Interviewer: The target is a DUF3194 domain-containing protein from Natrialbaceae: MEFTVSRAGTTLVTLHGGADATACDDAGDELADTLASLEADGPVLDWSVDDTDIYEHPTAPFDPYTITVTFTITISVEAEDEATAADIGASVIDDTLATADVETVSYSSPPTASAA

The starting minibinder is: SRRARRRRYYELFEGVKEVARTGSLGALLRRYEAFEAEFAGDDDPKAQFYLRRARRLVRRKAAQ

The two are predicted to dock like this:
Amino acid sequence: MEFTVSRAGTTLVTLHGGADATACDDAGDELADTLASLEADGPVLDWSVDDTDIYEHPTAPFDPYTITVTFTITISVEAEDEATAADIGASVIDDTLATADVETVSYSSPPTASAA
Amino acid sequence: SRRARRRRYYELFEGVKEVARTGSLGALLRRYEAFEAEFAGDDDPKAQFYLRRARRLVRRKAAQ
């Protein structure tokens, strides 16, 4: 039986920018490019970049920003029931993000499975 | 299908980014207008997401 499994979380993106708004936009765009690639060529059915916020400002000239990027990701799994789908989906989401080098992921929700 | 349309958004936007990086403001404006036309009437949130990103690229290039 086919299920969709969704999870929300955050990642930290480090980059050099000239201004707070530009750094946040660029961080969100970087994650969006990664997630879009996984949708085009991988297991991702849907995704969104939900928020960006500064985690750490540069502390010296030429130091980078660190930006918290909040996202949602949805994948498809085959499973016997909803509880099994959630467990499989959580593992698939972890592996997908790790393979794409999405760093410092912290999930804000348990996996949510729905019958497709 | 939605997946095929989402892949098209991704591919077309990669082209917009390349022109923003390597081309003139005029070239970017022409590419942006063609890009916007592809999504005319499309209410998919992802289409609106890519349009906002494209507009940001135009604004940044115009400010240089």
């Amino acid at each position: 039986m086919e299920f969709t499994v969704s999870r929300a979380g955050t990642t930290l993106v480090t980059l050099h920018g000239g201004a707070d708004a530009t750094a946040c936009d660029d961080a969100g765009d970087e994650l969006a490019d990664t997630l879009a690639s996984l949708e085009a060529d991988g297991p991702v059915l849907d995704w969104s970049v939900d928020d960006t916020d500064i985690y750490e400002h540069p502390t010296a000239p030429f130091d980078p920003y660190t930006i918290t990027v909040t996202f949602t990701i949805t994948i498809s799994v085959e499973a016997e029931d909803e509880a099994t789908a959630a467990d499989i989906g959580a593992s698939v989401i972890d592996d997908t993000l790790a393979t794409a080098d999405v760093e410092t992921v912290s999930y804000s929700s348990p996996p949510t499975a729905s019958a497709a | 299908s939605r997946r095929a349309r989402r892949r098209r958004y991704y591919e077309l936007f990669e082209g917009v980014k390349e022109v923003a990086r390597t081309g003139s403001l005029g070239a970017l404006l022409r590419r942006y207008e063609a890009f916007e036309a592809e999504f005319a009437g499309d209410d998919d949130p992802k289409a609106q997401f890519y349009l906002r990103r494209a507009r940001r690229l135009v604004r940044r290039k115009a400010a240089q």

Designer: All structures and binding changes here are computational predictions, not observations.

Interviewer: What do R7L and K46E do to the binder?

Designer: The mutant scores far below the starting design, with no reliable placement on the target. R7 in helix 1 and K46 in helix 3 had formed salt bridges with the target's D41 and D46. Leucine has no charge and glutamate has the opposite one, so this acidic surface probably attracts the binder less.

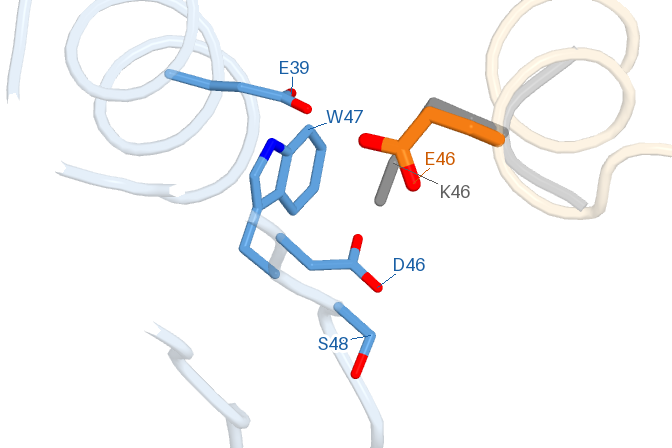
K46E laid onto the earlier pose near target E39, D46 and W47, with the old side chain gray, the new one orange and target residues blue. Only one of the repeated predictions is pictured each time, with dashes for its possible hydrogen bonds; a bond that most other predictions lack is treated as absent in the text.

Interviewer: What about R6L, R7K and E14D, all in helix 1?

Designer: That mutant is far inferior by the score. Leucine gives up R6's salt bridges to target E39 and D46, while K7 and D14 make no lasting contact. Lysine keeps the charge at position 7, but not arginine's hold on target A40 and D41.

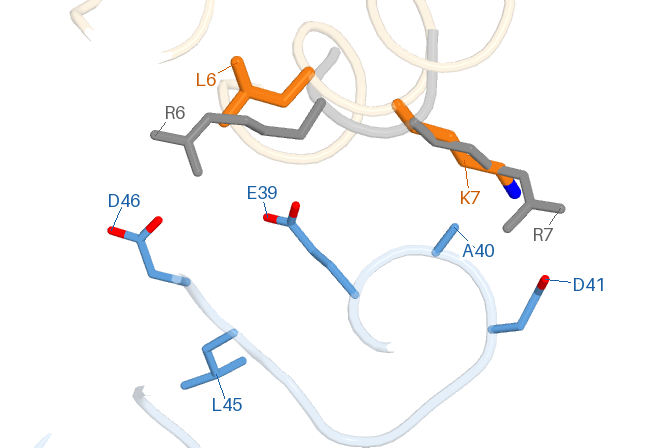
R6L and R7K beside target E39, A40, D41 and D46.

Interviewer: And R2Y, R7Y and E14K?

Designer: The modelled interface deteriorates. Y7 still rests against target A40, but the salt bridges from binder positions 2 and 7 disappear, and Y10 loses packing. K14 removes an acid lying near target D33, yet finds no steady partner itself.

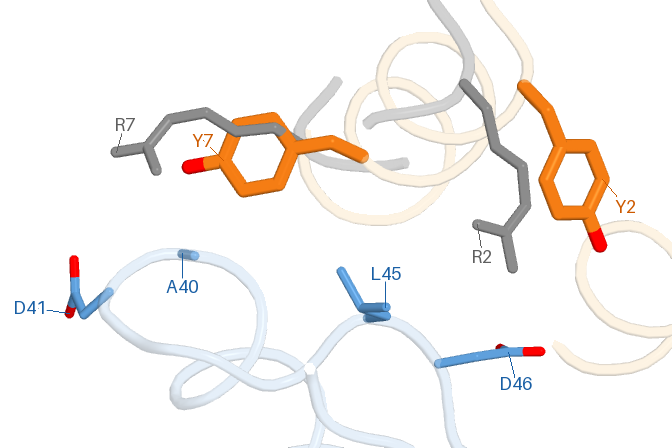
R7Y and R2Y near target A40, D41 and D46.

Interviewer: How does R6A with P45S fare?

Designer: It scores above the start and becomes the working design. A6 still touches target E39 but drops both salt bridges, and binder K46 now pairs with E39 as well as target D46. S45, in helix 3, has no stable contact, like the proline before it. K46 may be compensating for the lost arginine, but neither mutation can be credited alone.

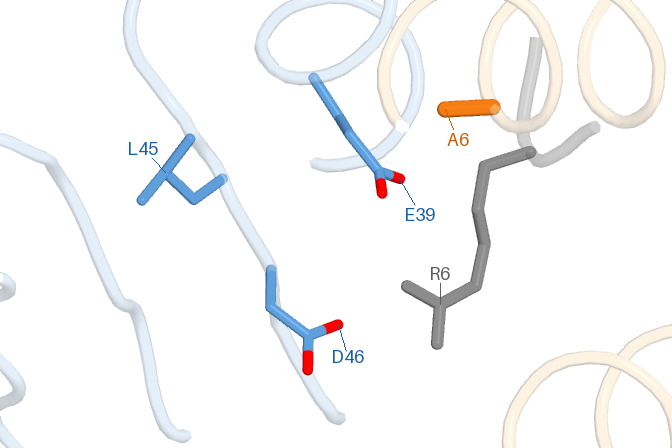
R6A next to target E39, L45 and D46.

Interviewer: From there, what happens with A6H, Y10H and K46L?

Designer: The modelled interface deteriorates sharply. H6 gains a hydrogen bond to target E39. However, Y10 had covered A36, S37 and A40 on a target helix, and the smaller histidine reaches only A36. L46 stays against target W47 without lysine's salt bridges, and binder R7 loses its contacts too. Together these losses seem to outweigh the new bond.

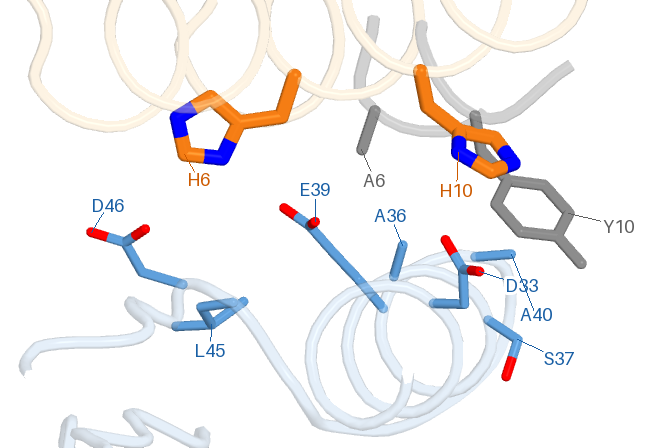
Y10H and A6H facing target A36, S37, E39 and A40.

Interviewer: What is the result of R3A, K17A and K46R?

Designer: This mutant falls far below the working design in score, and its position is uncertain. The alanines remove R3's hydrogen bonds to the target backbone at E39, A40 and G42, and K17's salt bridge to target D33. Arginine preserves the charge at 46, but its own effect is unclear.

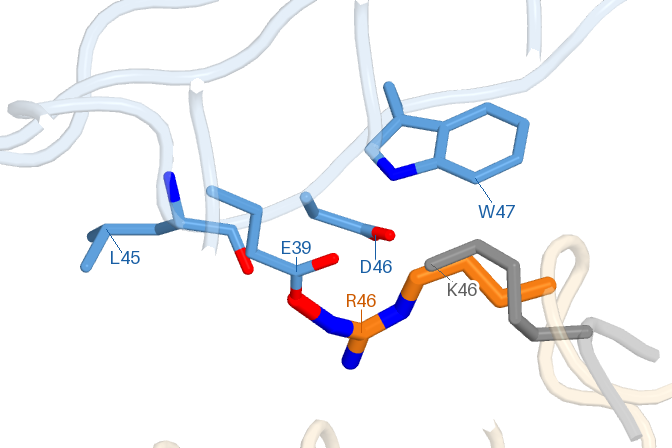
K46R near target E39, D46 and W47.

Interviewer: Suppose the mutations are R7E, R53L and R60Q.

Designer: By the score, that is greatly inferior, with no trustworthy binding arrangement. R7 had paired with target D41, while in helix 3, R53 paired with target D29 and D33, and R60 with D26. Removing these positive charges and adding a negative one plausibly suits such an acidic site poorly.

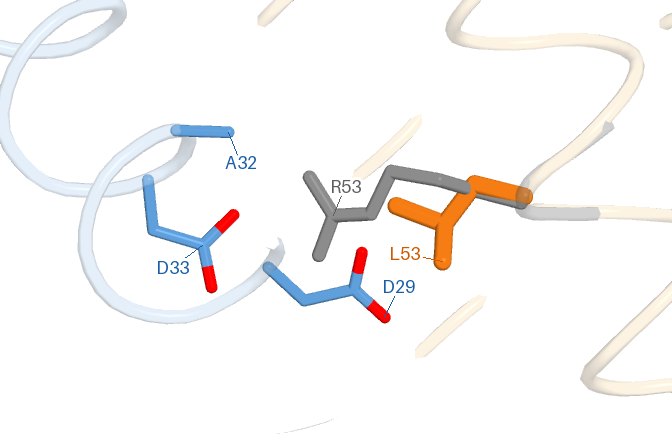
R53L laid onto the earlier pose beside target D29, A32 and D33.

Interviewer: What about K17E, R56V and R60H?

Designer: They score far below the working design, and the model cannot place the binder with confidence. K17, R56 and R60 had bridged to the target aspartates D25, D26, D29 and D33, which line one helix. Glutamate should repel them, valine is neutral, and histidine is usually uncharged.

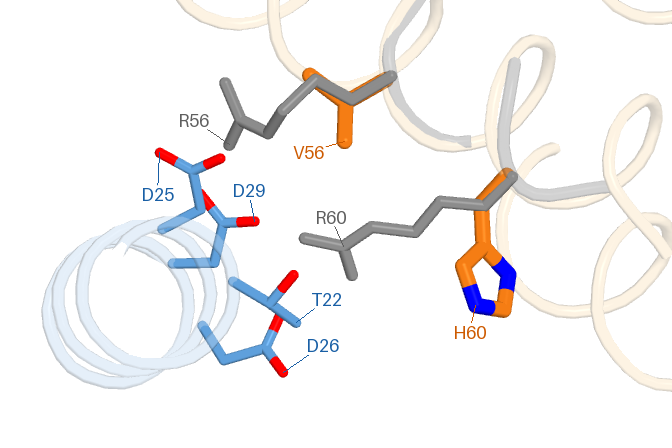
R56V and R60H laid onto the earlier pose near target D25, D26 and D29.

Interviewer: And Y10Q, R53H and R60K?

Designer: The score drops far below the working design's, again without a dependable docking position. Glutamine lacks Y10's broad ring, and histidine is unlikely to reproduce R53's salt bridges to target D29 and D33. K60 stays positive, though the contacts cannot tell us which mutation matters most.

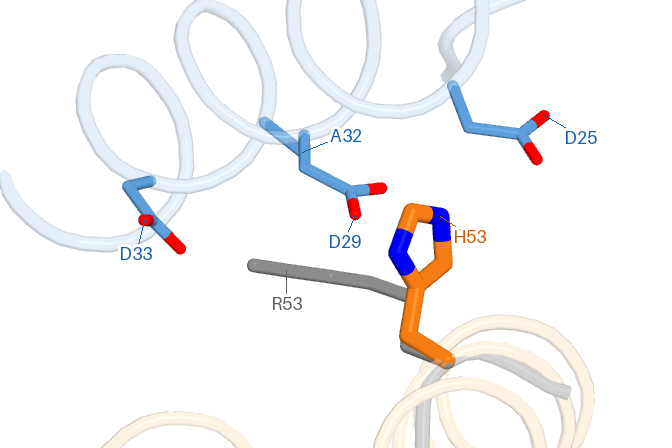
R53H laid onto the earlier pose by target D29 and D33.

Interviewer: How do A27E, E36D and K46N turn out?

Designer: The modelled interface deteriorates greatly. Binder positions 27 and 36, in helix 2, have no steady target contact before or after. N46 packs against target W47 and hydrogen-bonds to its backbone and to D46, but loses the salt bridges to E39 and D46. Those losses could matter, as could the added negative charge at 27.

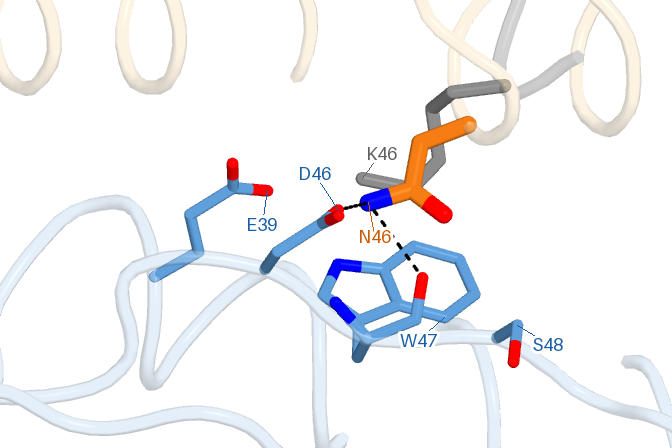
K46N among target E39, D46, W47 and S48.

Interviewer: What comes of K46P, F49Y and Y50R in helix 3?

Designer: This mutant is far superior by the score and is the new working design. Y49 keeps phenylalanine's packing against target A32, W47 and V49, and adds hydrogen bonds to D29 and the backbone of G28 and D29. R50, like the tyrosine it replaces, only grazes the target.

P46 keeps the contact with target W47 but gives up the salt bridges, so charge is not essential there. Binder S45 now hydrogen-bonds to W47's backbone and touches target S48. Proline often suits the start of a helix and may help position that serine, but the gain belongs to the mutations as a set.

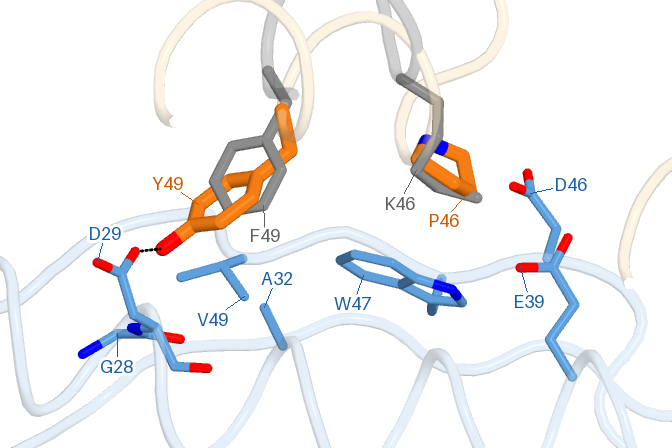
F49Y and K46P against target G28, D29, A32, W47 and V49.

Interviewer: On that background, what do A6Y, F35L and D42S do?

Designer: They score far below the working design. The binder shifts, with Y6 lying on target A36, S37 and A40 instead of E39. That is the patch binder Y10 covers in the working design, so the added bulk may force the move. R7 loses its salt bridge while R3 gains one. Binder positions 35 and 42 stay out of regular contact.

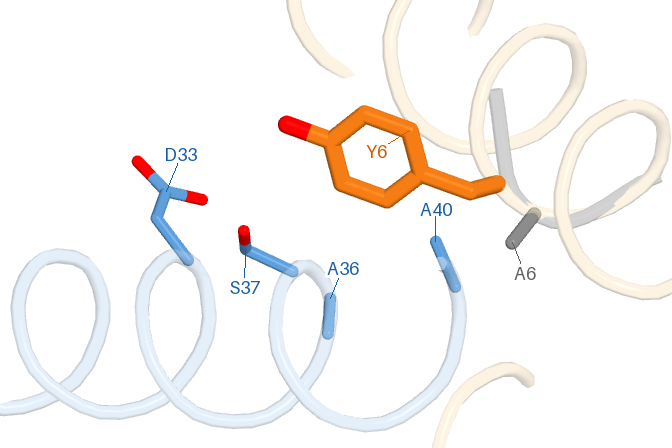
A6Y near target A36, S37 and A40, with the old binder laid onto the new pose.

Interviewer: What about A6R with D44V?

Designer: The modelled interface deteriorates severely. R6 regains salt bridges to target E39 and D46, and others form elsewhere, but binder Y10 comes off target A36 and S37, and R7 separates from D41. The binder's V44, in a loop, makes no steady contact. Extra salt bridges apparently do not guarantee a better fit.

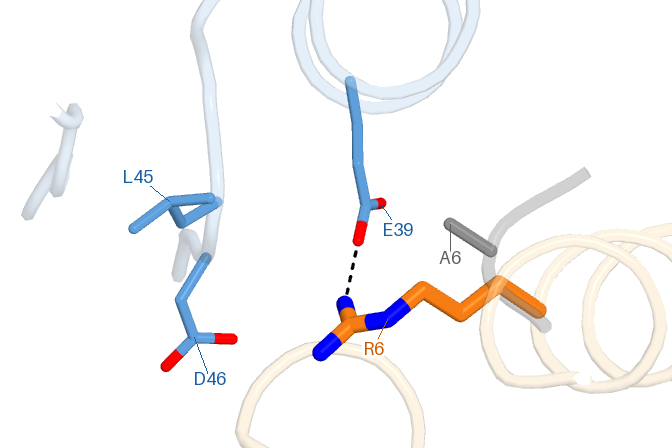
A6R beside target E39, L45 and D46.

Interviewer: And A6R, Y9A and D44V together?

Designer: That combination scores above the working design and replaces it. R6 now packs against target E39 and L45 without salt bridges, Y10 keeps its patch, and R2 loses a hydrogen bond to L45's backbone. Y9A is the only difference from the previous mutant, so it accounts for the reversal in this background. Neither Y9 nor A9 steadily touches the target, so the contacts don't show why; perhaps the smaller residue lets helix 1 settle differently.

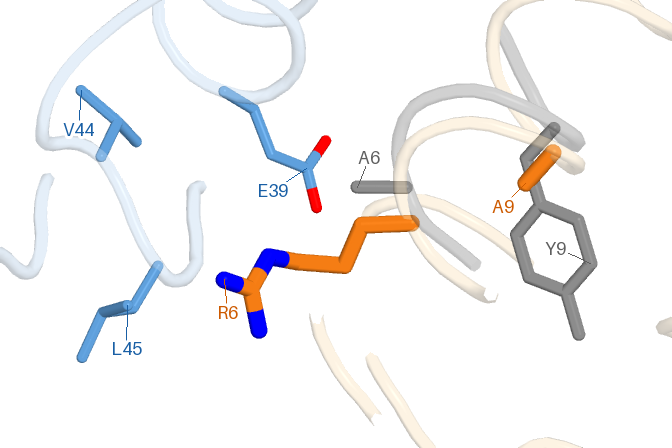
A6R and Y9A near target E39, V44 and L45.

Interviewer: Where do Y10V, R56H and R60Y lead?

Designer: To a mutant far inferior by the score, whose placement is unreliable. Valine is probably too short to span target A36, S37 and A40. Histidine and tyrosine are also poor substitutes for the arginines that paired with target D29 and D26.

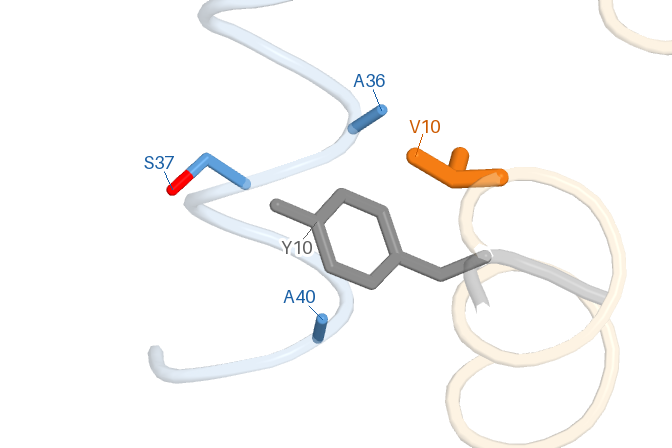
Y10V laid onto the earlier pose over target A36, S37 and A40.

Interviewer: What happens with P46Q, Y49F and R60K?

Designer: The mutant scores far below the working design. Without the hydroxyl, F49 loses the hydrogen bonds to target G28 and D29, and it also leaves W47. Q46 hydrogen-bonds to target D46 and W47, but binder S45 loses its contacts. K60, shorter than arginine, no longer holds target D26. Salt bridges gained elsewhere do not appear to compensate.

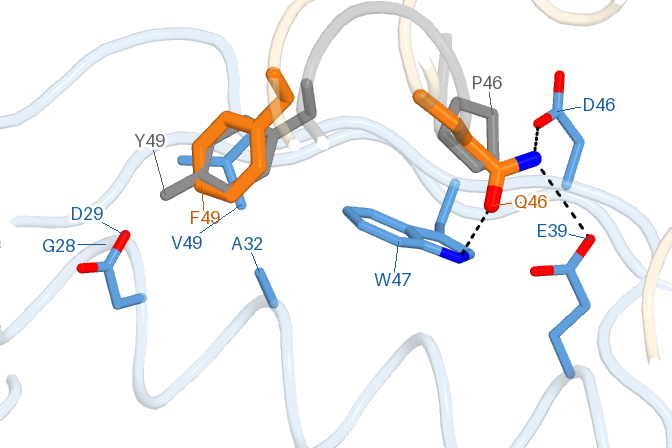
Y49F and P46Q near target G28, D29, D46 and W47.

Interviewer: And R6Y, Y10E and S45P?

Designer: The modelled interface deteriorates by a wide margin. Y6 moves onto target A36 and W47, while E10 only brushes A36 and brings negative charge to an acidic surface. P45 touches target D46, but has neither a hydroxyl nor a backbone NH to donate serine's hydrogen bond to W47. Binder K17 and R50 also lose their former salt bridges.

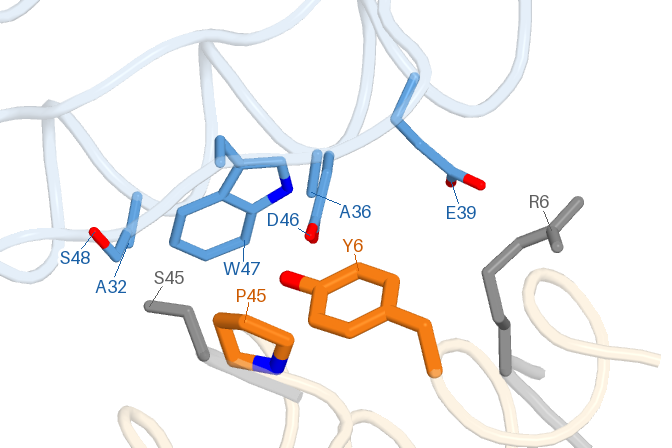
R6Y and S45P near target A36, D46, W47 and S48, with the old binder laid onto the new pose.

Interviewer: Which design is best overall?

Designer: The one carrying Y9A, D44V, P45S, K46P, F49Y and Y50R, with arginine restored at position 6. It scores far above the start, and its interface is predicted with confidence: SRRARRRRAYELFEGVKEVARTGSLGALLRRYEAFEAEFAGDDVSPAQYRLRRARRLVRRKAAQ

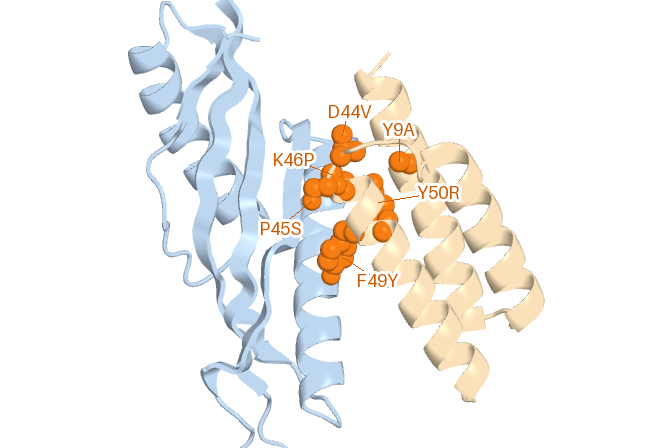
The whole final complex, with the target pale blue, the binder pale orange and side chains that differ from the start as orange spheres.

Interviewer: What does this target want from a binder?

Designer: The predictions favor positive side chains along its acidic helix: binder K17 against target D33, R50 against E39, R53 against D29 and D33, R56 against D29, and R60 against D26. They also favor two tyrosines, Y10 covering target A36, S37 and A40, and Y49 combining packing on A32, W47 and V49 with hydrogen bonds at G28 and D29. Binder S45 and P46 suit the target strand around W47, and R6 scores well with a small residue at position 9.

They disfavor stripping or reversing those positive charges, shrinking Y10, and placing rings at position 6. Since the mutations came in groups, most of these preferences are inferences. New polar contacts repeatedly fail to raise the score when established packing is lost.